The target is the acetolactate synthase small subunit from Spirochaeta lutea.

Target sequence: MHKERALKSQSKHLVSVYVQDGPGVSIRIALVFARRGYNIESFVGSETNKPGFSLVNIVASGDQEVLHQIINQLNRLVNVLEAREIDPKQTLQRELVLFKVNVDAEQRPEAVMIAQAAGCEIIEVLPEYISLQCVGTSEKIDGVVRIFSDFGIRELMRTGKVFLSR

Starting nanobody, numbered sequentially along the chain: EVQLVESGGGLVQAGESLRLSCAASGSTGIFYYSGWYRQPPGKQREGVAAILSDGNAYYAESVKGRFAISKANAKNTVYLQMNSLRPEDTAVYYCKVIDRDGAYWGQGTQVTVSS

This is the structural model for those sequences.
Amino acid sequence: MHKERALKSQSKHLVSVYVQDGPGVSIRIALVFARRGYNIESFVGSETNKPGFSLVNIVASGDQEVLHQIINQLNRLVNVLEAREIDPKQTLQRELVLFKVNVDAEQRPEAVMIAQAAGCEIIEVLPEYISLQCVGTSEKIDGVVRIFSDFGIRELMRTGKVFLSR
Amino acid sequence: EVQLVESGGGLVQAGESLRLSCAASGSTGIFYYSGWYRQPPGKQREGVAAILSDGNAYYAESVKGRFAISKANAKNTVYLQMNSLRPEDTAVYYCKVIDRDGAYWGQGTQVTVSS
Repeated sequence: MHKERALKSQSKHLVSVYVQDGPGVSIRIALVFARRGYNIESFVGSETNKPGFSLVNIVASGDQEVLHQIINQLNRLVNVLEAREIDPKQTLQRELVLFKVNVDAEQRPEAVMIAQAAGCEIIEVLPEYISLQCVGTSEKIDGVVRIFSDFGIRELMRTGKVFLSR
Repeated sequence: EVQLVESGGGLVQAGESLRLSCAASGSTGIFYYSGWYRQPPGKQREGVAAILSDGNAYYAESVKGRFAISKANAKNTVYLQMNSLRPEDTAVYYCKVIDRDGAYWGQGTQVTVSS
């Protein structure tokens, strides 16, 4: 059972897809993963410093052997100039989180102190909650979210990883 | 379960120094947050200083330049060095830590600063 579960165990992979912009490119990329049973954990795309060209950063989990097939299929798409796996140990990586933390007037000074110590930006202060921004590695974001969970997180949105090869 | 024991409180004259310690015991991992709080007589508890797992520290404006928070990870101990104490610093001082599993408070240690 443990060995079978390990063989079916999924690992996280960082995939960079350099594309020429066009209608439906994002959907076609996502379908390559979906058709092969890969779970996409984050999908972040934006225009590069060359207009008309975009970089798509994908974090996905699945079988390593299947990933090779996914990369090959991505490289065959008409708008894709290059798709490759990125070594997570050799990346520049950042993530942003926006979140609202339940605080009353009595708890607010503590929440503000923690936010300042964590390097978070306070965006809003309202009677029932404060709104915060934090930027950092995914590990830093995980820690910050854990700290504020004791107050109660009203809502939270993370961008997913933005990464570049070193 | 994490248990916190504060020590180092006492009676001192204005201008003197004290060092508070908060020793954590039990099965512990890394603390994401360690902080000192105080409750002056007849007032609400207020934050004094905090230190995060990366070593970043924050201080209340009323204690900046006089107090220093630090930690000794090998001893699971958080310190508050309090210099140039004033009668207004008189309070029960509490430590708070947060790890993966929860938030924990100490029982407090009395600091009294006489003029």

All structures and outcomes are computed rather than measured, with binding changes reflecting how a structure prediction model scores each variant's interface.

## Leu52Ile + Ala57Thr

Problem: What do two CDR2 substitutions, Leu52Ile + Ala57Thr, do to the starting nanobody?

Solution: The variant ranks better and becomes the parent sequence. Ile52 rests on target Ala117 and Ala118 as leucine did, and position 57 still makes no lasting contact. Binder Asp54 gains a salt bridge to target Lys140. The β-branched side chains may adjust the loop, but neither can be credited alone.

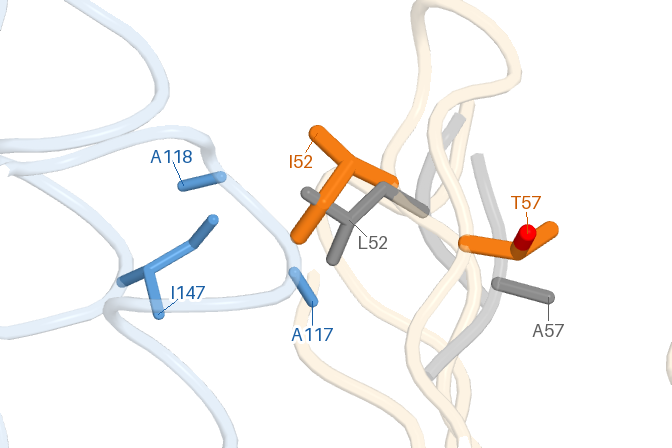
Leu52Ile + Ala57Thr, with old side chains in gray, new ones in orange, and target Ala117, Ala118 and Ile147 in blue. Dashes in these pictures mark polar contacts in a single prediction; the discussion ignores those that don't recur across predictions.

## Tyr32Phe + Lys96Ser

Problem: How does Tyr32Phe + Lys96Ser, spanning CDR1 and CDR3, compare with this parent?

Solution: Predicted binding is far weaker. Tyr32 lay against target Gly143, Arg146 and Ile147, while Lys96 paired with target Glu110. The variant lacks a hydroxyl and a positive charge, but it cannot be placed reliably, so its contacts are unknown.

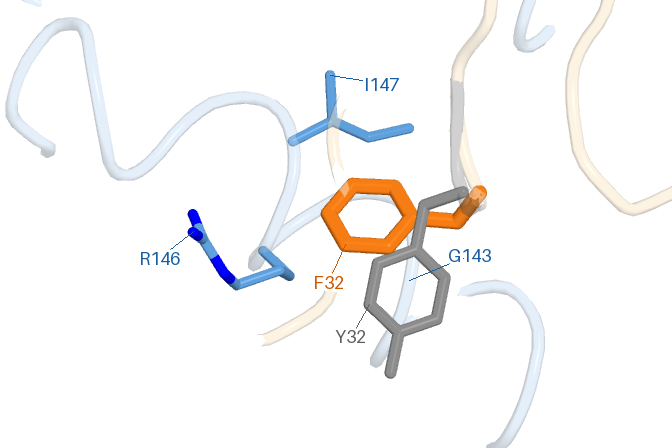
Tyr32Phe laid onto the parent's pose, with target Gly143, Arg146 and Ile147.

## Tyr33Gly + Asp54Glu

Problem: What follows from Tyr33Gly + Asp54Glu, in CDR1 and CDR2?

Solution: This variant ranks far worse. Tyr33 covered target Ile114 and Ile147, and Asp54 paired with target Lys140. Glutamate keeps the charge, whereas glycine plausibly leaves the hydrophobic isoleucines uncovered, although no dependable pose confirms this.

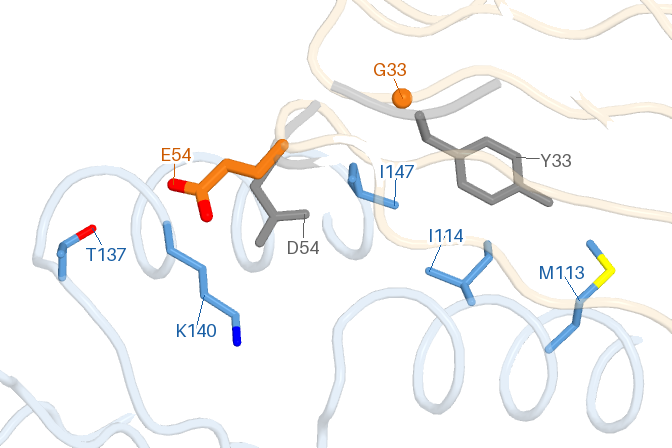
Tyr33Gly + Asp54Glu, with target Ile114, Lys140 and Ile147.

## Asn56Asp + Tyr58Phe

Problem: Where does the CDR2 pair Asn56Asp + Tyr58Phe rank?

Solution: It is inferior by the score. Position 56 only grazes target Ala117 and Lys140, before and after. Phe58 keeps tyrosine's packing against target Met113, Gln116 and Ala117 but loses the hydrogen bond to Gln116. That loss may matter, as may the new charge.

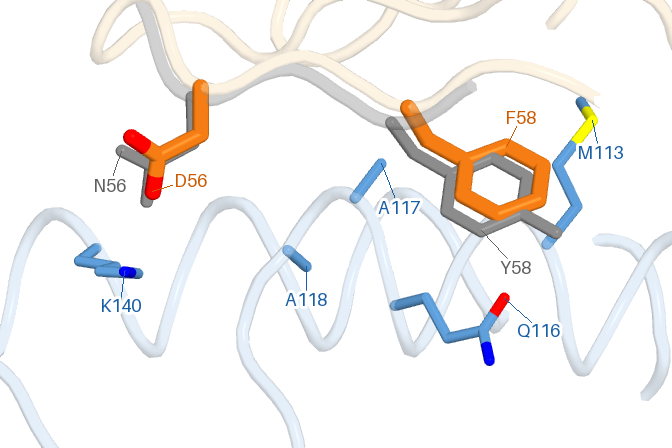
Asn56Asp + Tyr58Phe, with target Met113, Gln116, Ala117 and Lys140.

## Tyr32Phe + Ile52Leu

Problem: What happens with Tyr32Phe + Ile52Leu, which returns CDR2's original leucine?

Solution: The variant ranks far worse. No trustworthy pose shows whether position 32 still meets target Arg146 and Ile147, or position 52 the target's two alanines. Tyr32Phe has now accompanied two large declines, which casts suspicion on it.

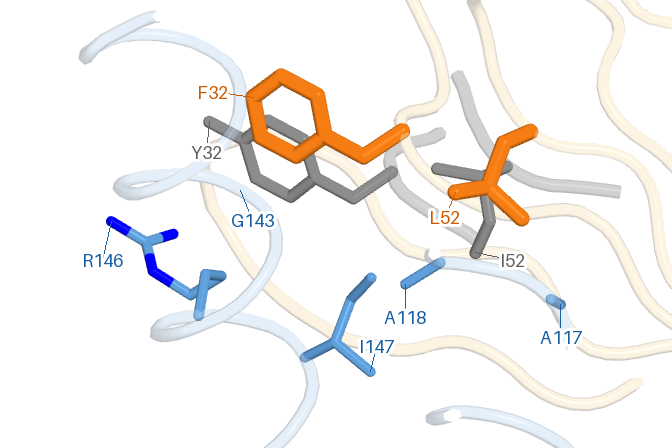
Tyr32Phe + Ile52Leu, with target Ala117, Ala118, Arg146 and Ile147.

## Tyr32Phe + Asp101Met

Problem: And with a partner in CDR3, as Tyr32Phe + Asp101Met?

Solution: Predicted binding is again far weaker. Phe32 retains tyrosine's packing partners, and Met101, like aspartate, only brushes target Arg146. Binder Asp99, however, loses its backbone hydrogen bond to that arginine. The recurring decline suggests that Tyr32's hydroxyl matters, though no variant isolates it.

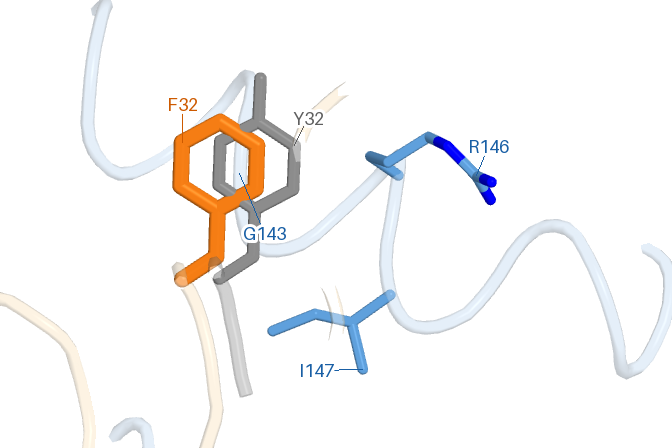
Tyr32Phe, with target Gly143, Arg146 and Ile147.

## Tyr33Phe

Problem: What does Tyr33Phe, in CDR1, do by itself?

Solution: It ranks worse. The ring still sits on target Ile114 and Ile147, but binder Tyr58 loses its hydrogen bond to target Gln116. Removing the hydroxyl may therefore act indirectly, by shifting how the binder sits.

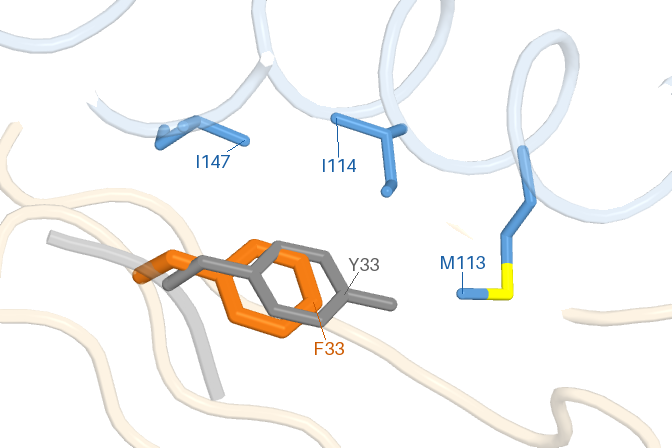
Tyr33Phe, with target Met113, Ile114 and Ile147.

## Tyr58Gly

Problem: How does the binder fare with Tyr58Gly in CDR2?

Solution: Predicted binding is far stronger, and this becomes the parent sequence. Gly58 scarcely reaches target Met113, Gln116 and Ala117, where tyrosine packed and hydrogen-bonded to Gln116. Instead, binder Ala50 settles on Met113 and binder Tyr59 gains a backbone hydrogen bond to Gln116. Removing the ring probably lets the neighbouring chain approach this helix. The gain comes even though binder Tyr37 leaves Met113 and binder Asp54 and Lys96 lose their salt bridges.

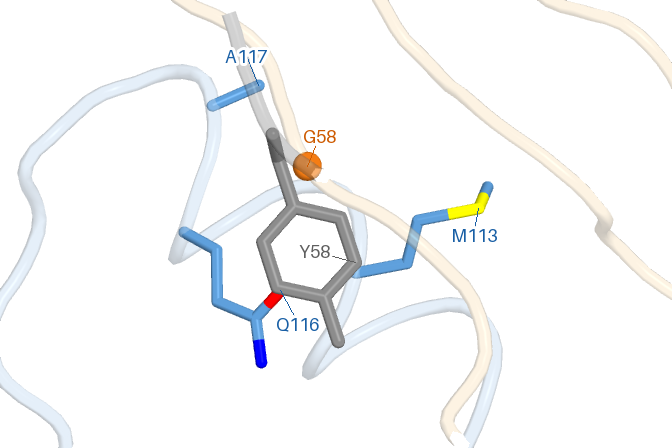
Tyr58Gly, with target Met113, Gln116 and Ala117.

## Gly58Phe + Arg100Tyr

Problem: What is the effect of Gly58Phe + Arg100Tyr, in CDR2 and CDR3?

Solution: By the score, it is far inferior. Phe58 lies against target Met113, Gln116 and Ala117, while the binder's Ala50 and Tyr59 contacts vanish. Tyr100 gains a backbone hydrogen bond to target Arg146, and Lys96 regains its salt bridge, yet these do not compensate. The ring at 58 is the likely obstacle.

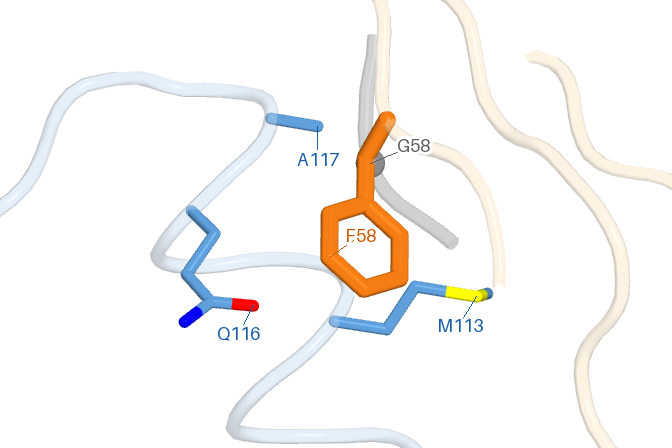
Gly58Phe, with target Met113, Gln116 and Ala117.

## Ile52Leu + Thr57Leu

Problem: What comes of two leucines in CDR2, Ile52Leu + Thr57Leu?

Solution: The pair ranks worse. Leu52 keeps target Ala117 and Ala118 and adds Ile147, while position 57 stays at the fringe of target Gln116 and Ala117. These contacts do not explain the decline.

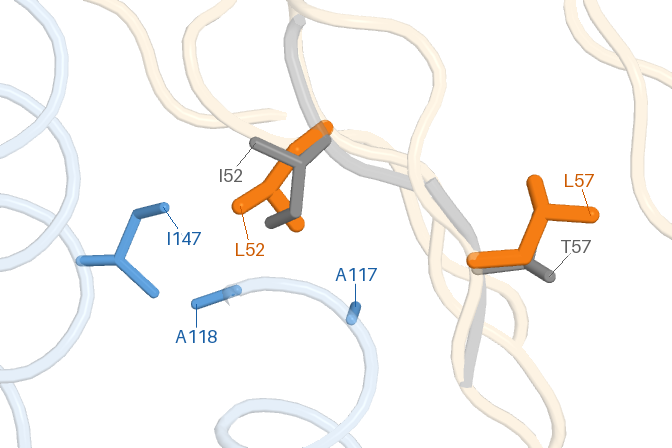
Ile52Leu + Thr57Leu, with target Ala117, Ala118 and Ile147.

## Asn56Trp + Gly102Arg

Problem: How does Asn56Trp + Gly102Arg, in CDR2 and CDR3, compare?

Solution: Predicted binding is far weaker. Asn56 only skimmed target Ala117, as Gly102 did target Arg146. Added bulk, or a positive charge near Arg146, could interfere, but the variant's placement is too uncertain to tell.

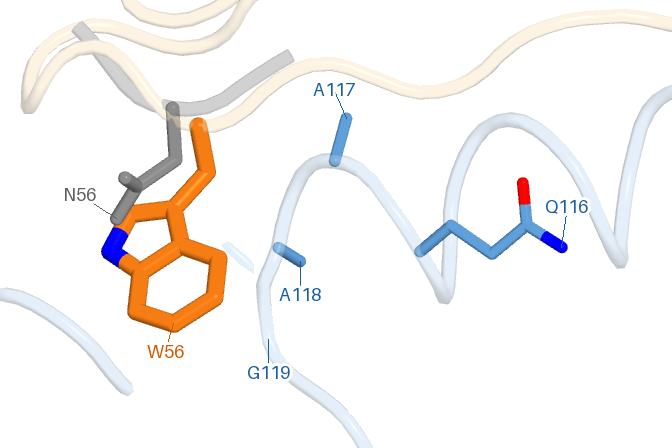
Asn56Trp, with target Gln116, Ala117, Ala118 and Gly119.

## Asp54Glu + Ile98Asp

Problem: Which way does Asp54Glu + Ile98Asp, also in CDR2 and CDR3, move the ranking?

Solution: The variant ranks worse. Glu54 now leans on target Lys140, which aspartate hardly reached. Ile98 packed against target Arg146 and Ile147, whereas Asp98 brings a negative charge close to target Asp150. Lost packing and repulsion are plausible costs.

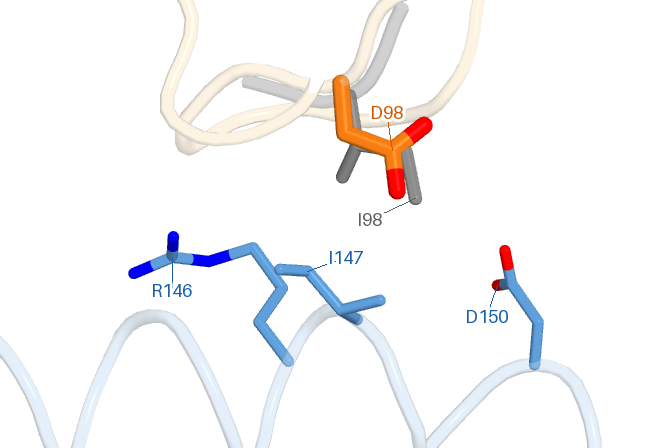
Ile98Asp, with target Arg146, Ile147 and Asp150.

## Gly58His

Problem: What does Gly58His alone do in CDR2?

Solution: It is far inferior by the score. His58 packs against target Met113, Gln116 and Ala117 and hydrogen-bonds to Gln116. Binder Tyr37 returns to Met113, and binder Lys96 to target Glu110, but Tyr59's backbone bond to Gln116 disappears. That bond is absent with all three rings tried at 58, suggesting that close backbone approach outweighs their contacts.

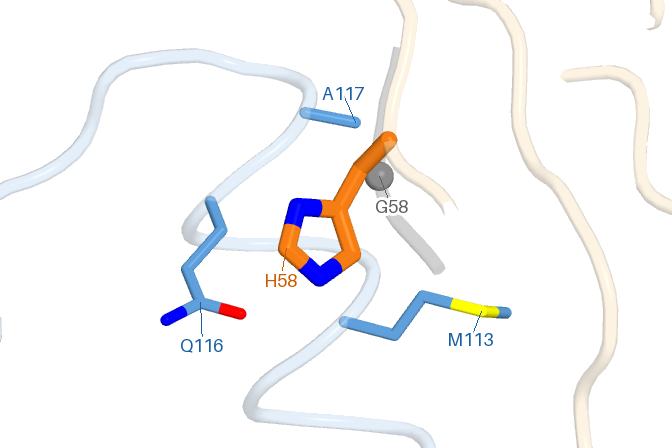
Gly58His, with target Met113, Gln116 and Ala117.

## Tyr33Leu + Asp99Asn

Problem: What about Tyr33Leu + Asp99Asn, in CDR1 and CDR3?

Solution: It ranks about the same, and the parent sequence stays. Leu33 still covers target Ile114 and Ile147, and position 99 remains in marginal contact with target Arg146. An aliphatic side chain apparently serves at 33 in this pairing, although phenylalanine's earlier result suggests hydrophobicity is not everything.

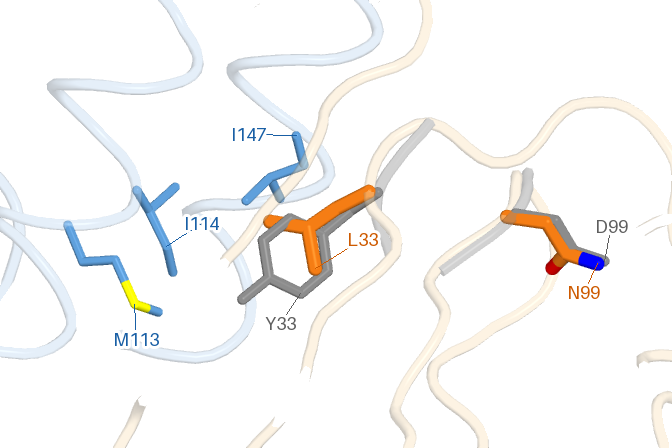
Tyr33Leu + Asp99Asn, with target Met113, Ile114 and Ile147.

## Asn56Gly + Ala103Thr

Problem: How does Asn56Gly + Ala103Thr, in CDR2 and CDR3, fare?

Solution: It is superior by the score and is kept. Thr103 hydrogen-bonds to target Arg146 and Asp150, which alanine only grazed, while position 56 still just brushes target Ala117. The binder's Asp54 and Lys96 salt bridges both return. Threonine's hydroxyl suits the charged pair, and glycine may relax CDR2, but their contributions cannot be separated.

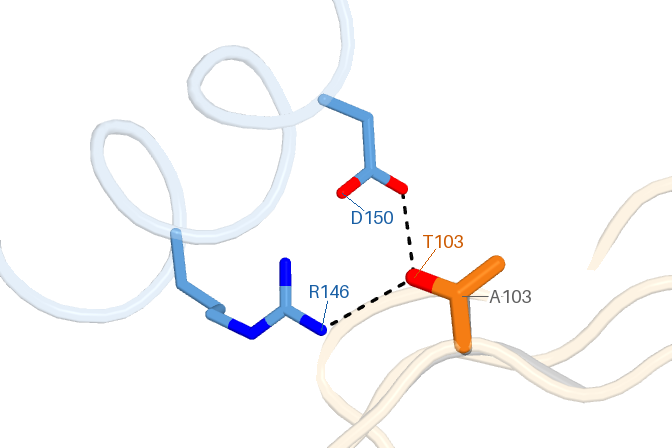
Ala103Thr, with target Arg146 and Asp150.

## What the predictions favor

The best design carries Leu52Ile + Asn56Gly + Ala57Thr + Tyr58Gly + Ala103Thr. It ranks far better than the start, and its interface is confidently predicted.

Final sequence: EVQLVESGGGLVQAGESLRLSCAASGSTGIFYYSGWYRQPPGKQREGVAAIISDGGTGYAESVKGRFAISKANAKNTVYLQMNSLRPEDTAVYYCKVIDRDGTYWGQGTQVTVSS

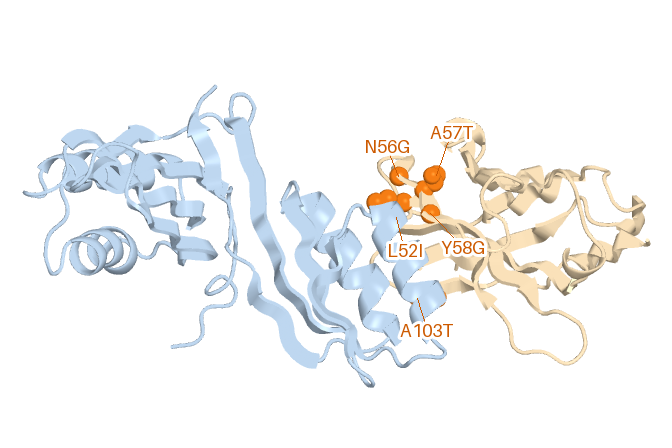
The final complex, with the target pale blue, the binder pale orange and side chains that differ from the start as orange spheres.

Along the target helix bearing Met113 to Ala118, the predictions favor a close fit: glycine at binder position 58, compact nonpolar packing from Ala50 and Ile52, and a backbone hydrogen bond from Tyr59. Around target Ile114 and Ile147, they favor hydrophobic cover from Tyr32, Ile98 and tyrosine, or perhaps leucine, at 33.

Polar partners complete the modelled interface. Binder Tyr37 and Lys96 meet target Glu110, Gln44 meets target Glu106, and Asp54 meets target Lys140. Thr103 bonds to target Arg146 and Asp150, while binder positions 99, 100 and 102 hold that arginine through backbone hydrogen bonds.

The predictions disfavor rings at 58 and phenylalanine at 33. On the less certain evidence of paired substitutions, they also disfavor removing Tyr32's hydroxyl, placing an acid at 98, and adding bulk at 56 and 102.